# Substitutions in a minibinder against a 2'-5' RNA ligase

The target is the 2'-5' RNA ligase from Christiangramia.

Target sequence: MSKNKRGPLYFIAILPPVDIRNEIRSFKETISRHHDVKHALKLPAHLTLQIPFRIFEENESKLIEKLKGFSKMVDPFLVDLNGFGSFSKNVIFVKVLDHKPLINLHAELQQLIMSLVELKSHEISTKIHPHLTIAVRDLKRSNFSAVWKDFENKDYKNSFRAENLSLLKHNGKTWDIIEVFDFKKCD

Starting minibinder: MKIFILNVDVDDDTITFFFSVKDPDGKEKKGSAVVDIDGKILSIEVDKEYVEAVKEFLKDFRER

All structures here are models, and every effect on binding is predicted from them, not measured.

## 1. D9Y and R64Q

With D9Y and R64Q, predicted binding is essentially unchanged from the starting design, which remains the reference. On the binder's first strand, Y9 gives up the aspartate's hydrogen bond to target T133 but adds contact with target V91 and H131, which may compensate. Binder N7 loses its hydrogen bond to target H131, and terminal Q64 only grazes the target.

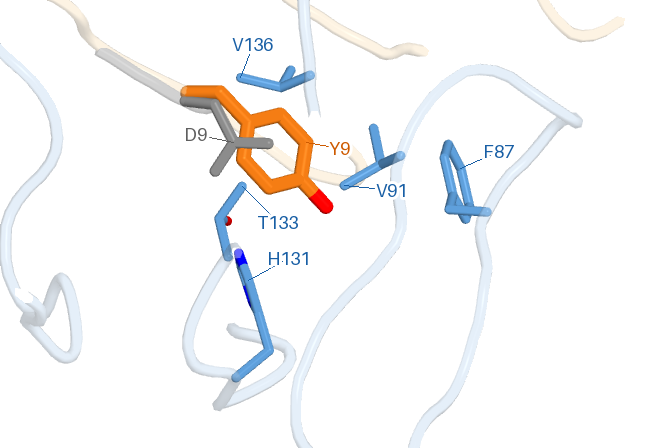
D9Y, with the old side chain in gray, the new one in orange, and target F87, V91, H131, T133 and V136 in blue. The close-ups each come from a single predicted structure, whose polar contacts are dashed; the text follows the consensus of the predictions, so the two can differ.

## 2. I15V and F57N

The pair I15V and F57N is computed to be neutral and is not kept. On the second strand, valine meets target P52 as isoleucine does. In the helix, N57 exchanges the ring's contacts with target S121 and H122 for a backbone hydrogen bond to S121.

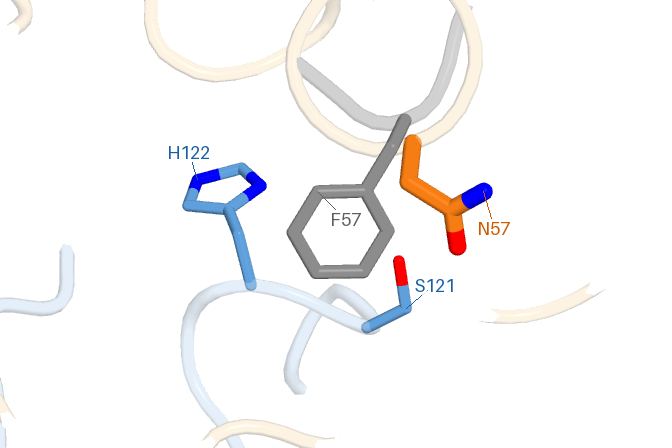
F57N beside target S121 and H122.

## 3. T14W and R64K

T14W with R64K leaves predicted binding about the same, so the reference stands. W14, on the second strand, lies against target R137 without the threonine's hydrogen bond, suggesting that this bond is dispensable. K64 merely brushes target K5, whereas the arginine rests against K5 and R6.

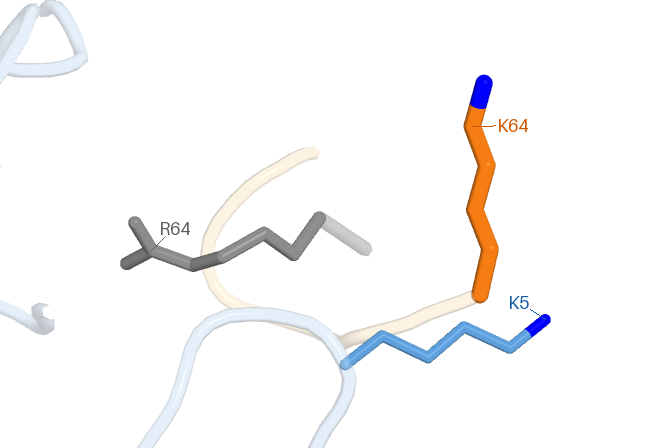
R64K near target K5, with the old binder superimposed on the new pose.

## 4. N7Q and F18P

Predicted binding is far weaker with N7Q and F18P, and both are dropped. Binder Q7 shifts its hydrogen bond from target H131 to the backbone of H129. Binder F18 covers target N90, V91 and V136, while P18 reaches only F87. Proline lacks a backbone NH and may also disturb the second strand, although its effect cannot be separated from that of N7Q.

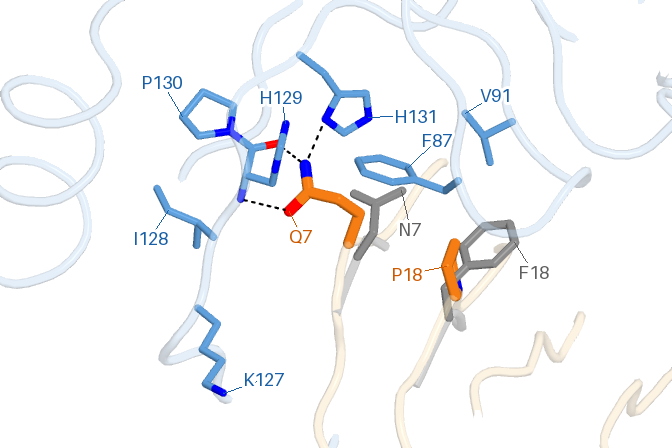
N7Q and F18P with target F87, V91 and the stretch from K127 to H131.

## 5. V8Q and D60G

The V8Q and D60G mutant is computed to be strongly unfavorable and is discarded. On the first strand, Q8 still meets target I51 and P52, so a plausible cost is placing a polar amide against nonpolar side chains. In the binder's tail, G60 retains little of the aspartate's contact with target K120, which could also contribute.

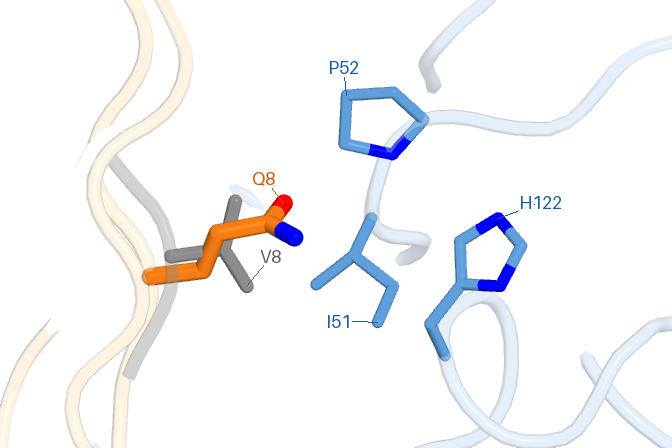
V8Q with target I51, P52 and H122.

## 6. V10I and T14A

V10I and T14A improve predicted binding, and this mutant becomes the reference. At the end of the first strand, I10 keeps contact with target F11, P52 and W175, though not L43. Binder A14 still touches target R137 but no longer hydrogen-bonds to it. Nearby, binder D9 gains contact with target V91, and binder D11 settles against target R137. The larger isoleucine may fill its hydrophobic site better, but neither substitution is tested alone.

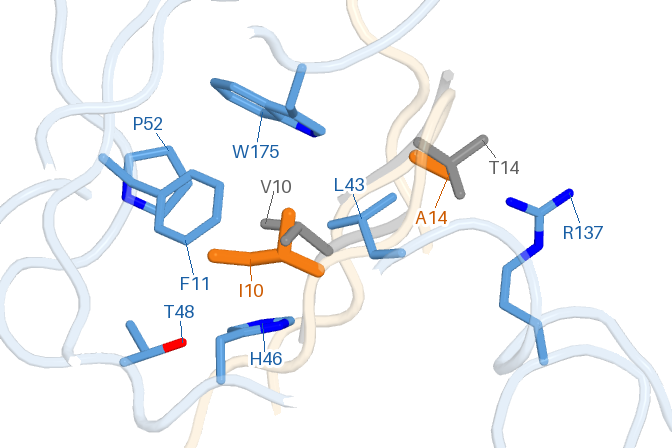
V10I and T14A amid target residues including F11, L43, P52, R137 and W175.

## 7. I15K and R64K

Against the new reference, I15K and R64K make no clear difference to predicted binding and are set aside. Binder K15 still lies against target P52, presumably through its aliphatic stem, while binder K64 has no lasting partner. The tail rearranges in what may be an even trade: its D60 gains salt bridges to target R6 and R54, and its F61 leaves target L9 and H122.

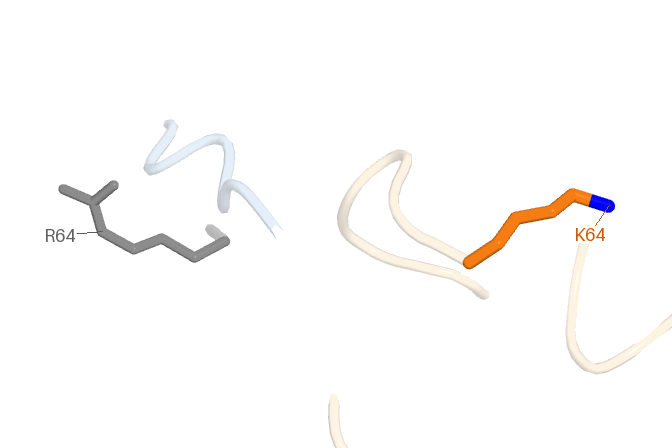
R64K, with the old binder overlaid on the new pose and no target residue near enough to draw.

## 8. I5T and R64N

Predicted binding is reduced by I5T and R64N, so the reference holds. On the first strand, I5 rests against target H122, whereas the smaller, more polar threonine only skims that area. Binder position 64 makes marginal contact before and after, and other replacements there are tolerated, so I5T is the likelier cause.

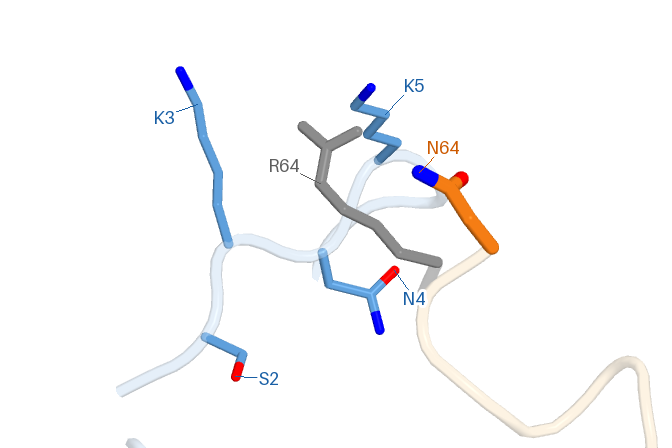
R64N near target S2, K3, N4 and K5.

## 9. L6G and F61W

L6G together with F61W is computed to be neutral and is not carried forward. Binder G6 loses the leucine's contact with target F87, and binder W61 gives up the phenylalanine's contacts with target L9, R54 and H122. New hydrogen bonds from binder I5 and N7 to the target backbone at T126 and H129 may offset these losses.

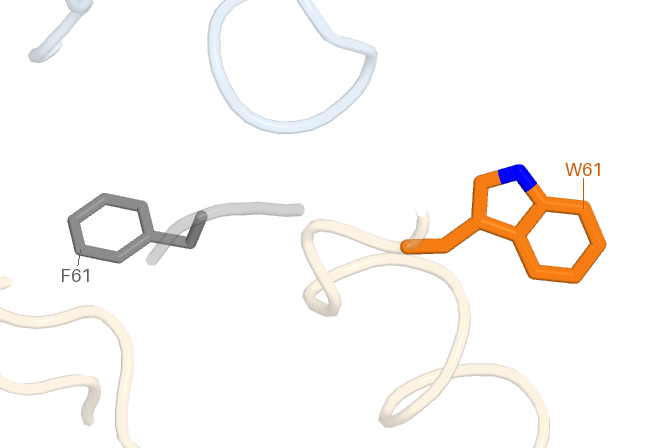
F61W, with the old binder laid over the new pose and no target residue within drawing range.

## 10. A14L and F57H

With A14L and F57H, predicted binding is much weaker, and the mutant is rejected. Binder L14 still touches target R137, while binder H57 stays with target S121 but loses H122. Binder I5, D9 and D11 also lose packing against target H122, V91 and R137, respectively. The contacts do not readily explain so large a drop, since bulky W14 and polar N57 are each tolerated in the starting background.

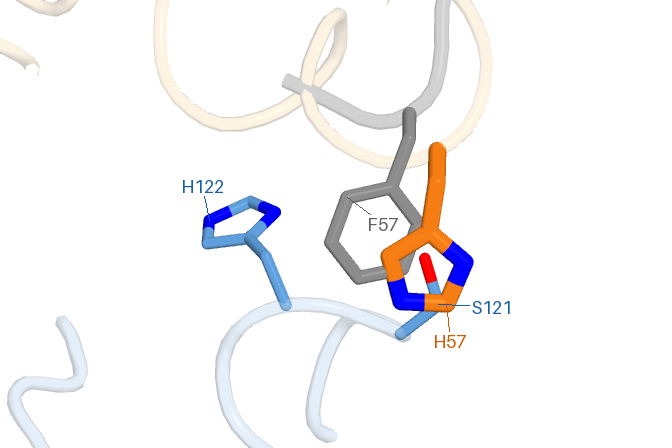
F57H beside target S121 and H122.

## 11. D9E and F17Y

D9E and F17Y give stronger predicted binding, and both enter the reference. Binder E9 preserves the hydrogen bonds to target H131 and T133, and its longer side chain now lies against T133 as well as V91 and V136. On the second strand, Y17 sits against target H122, which the phenylalanine scarcely reaches.

Binder F57 adds a backbone hydrogen bond to the same histidine, and binder L58 also closes on it, while binder F61 withdraws. A closer fit at either site could explain the gain, and the two substitutions cannot be credited separately.

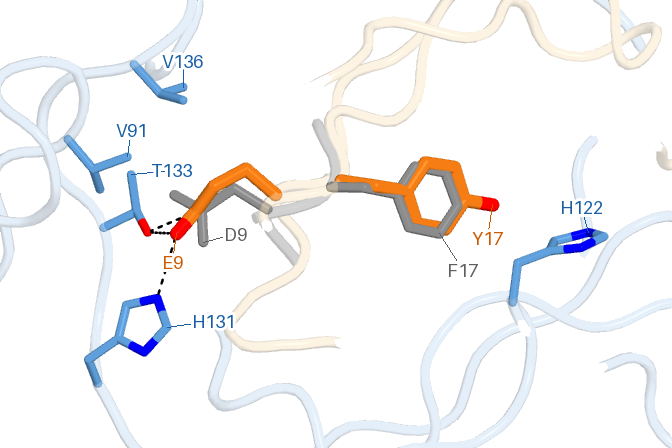
D9E and F17Y with target V91, H122, H131, T133 and V136.

## 12. D11Q and D25K

Predicted binding is about unchanged with D11Q and D25K, and neither is adopted. In the loop after the first strand, Q11 replaces the salt bridge to target R137 with a hydrogen bond. It loses the hydrogen bond to target H39 but keeps the backbone bond to W175, so the charge appears optional. Binder position 25 makes no persistent contact in either form.

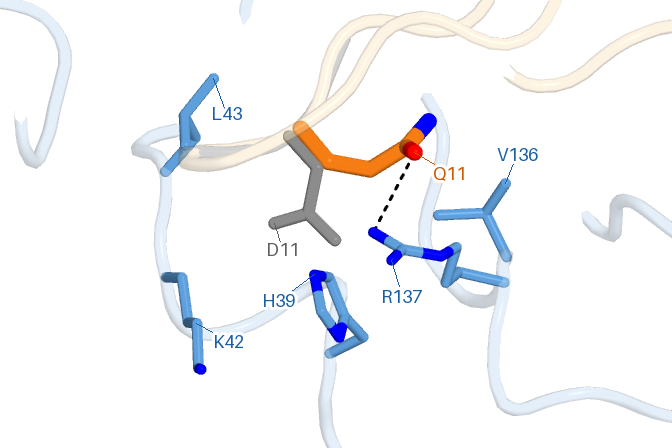
D11Q with target H39, K42, L43, V136 and R137.

## 13. E63N and R64N

The tail substitutions E63N and R64N are computed to be neutral, leaving the reference in place. Neither asparagine holds on to the target. Binder R64 had contacted target F56 and formed a salt bridge with E58, so these interactions seem to contribute little.

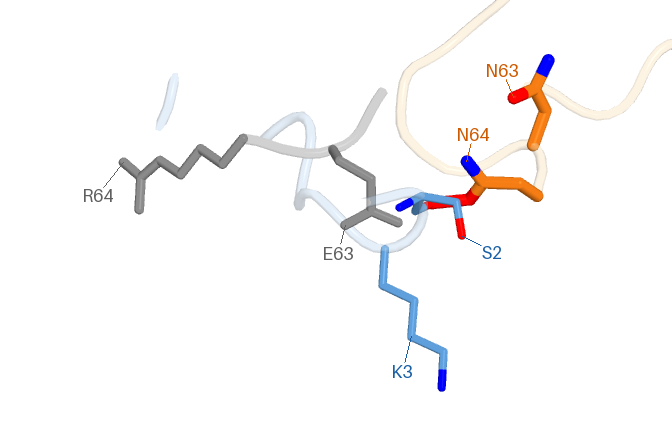
E63N and R64N near target S2 and K3, with the old binder superimposed on the new pose.

## 14. D11Q and D12E

Combining D11Q with D12E leaves predicted binding much as it is, and the reference stays. Binder Q11 again hydrogen-bonds to target R137. Binder E12 trades a salt bridge with target K42 for a hydrogen bond to T174. Backbone bonds to target H170 and W175 persist, which may be why this loop accepts different polar side chains.

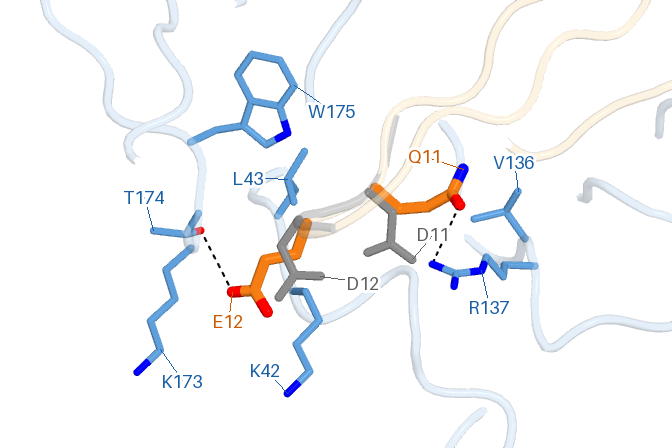
D11Q and D12E with target residues including K42, R137, T174 and W175.

## 15. E9P and K59I

E9P with K59I sharply reduces predicted binding, and the pair is dropped. Binder P9 still touches target V91 and V136 but forms no hydrogen bonds to H131 or T133. Binder I59 loses only faint contacts with target K120 and H122, although its neighbors also loosen around H122. Because tyrosine at binder position 9 is tolerated without those hydrogen bonds, strand distortion by proline is a likelier explanation than their loss alone.

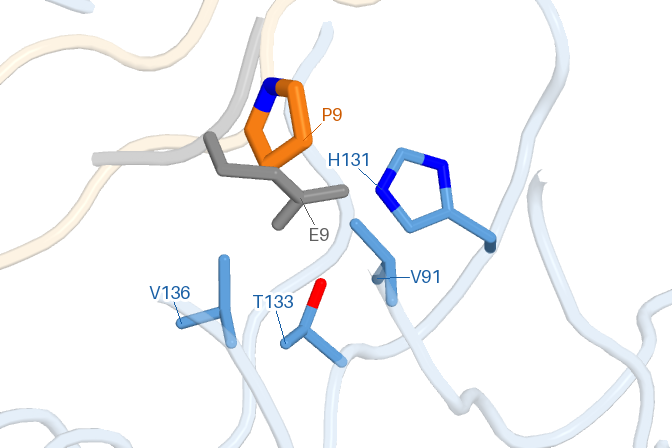
E9P with target V91, H131, T133 and V136.

## The resulting design and what the target favors

The best design is mutant 11, which carries D9E, V10I, T14A and F17Y and has stronger predicted binding than the start.

Final sequence: MKIFILNVEIDDDAITYFFSVKDPDGKEKKGSAVVDIDGKILSIEVDKEYVEAVKEFLKDFRER

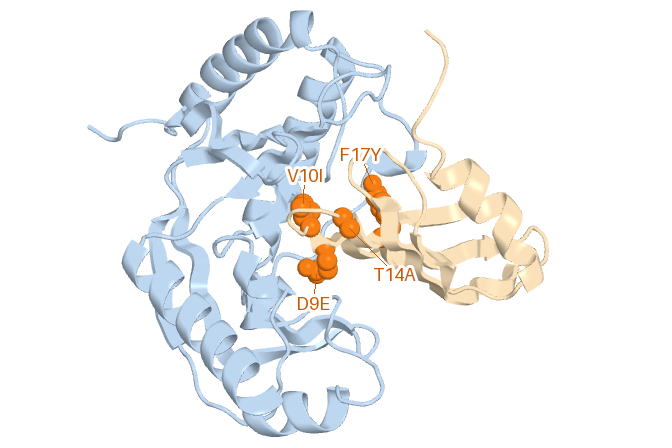
The final complex, with the target in pale blue, the binder in pale orange and side chains that differ from the start as orange spheres.

The predictions favor an interface built on the binder's first strand and the loop after it. Hydrophobic side chains suit binder positions 5 and 8, against target I51, and position 10, where isoleucine meets target F11, P52 and W175. Glutamate at binder position 9 combines packing with hydrogen bonds to target H131 and T133. Binder positions 11 and 12 make backbone bonds to target W175 and H170 and accept the polar replacements tried.

On the second strand, the favored design has alanine at 14, tyrosine at 17 against target H122, and phenylalanine at 18 over target F87 and V91. Binder I37, against target L9 and H170, and the salt bridges from binder D13 and E45 to target R137 and R141 remain untested. The binder's last two residues appear to matter little.

Bearing in mind that every substitution comes paired with another, the predictions argue against proline at binder strand positions 9 and 18, polar side chains at 5 and 8, and the combination of L14 with H57.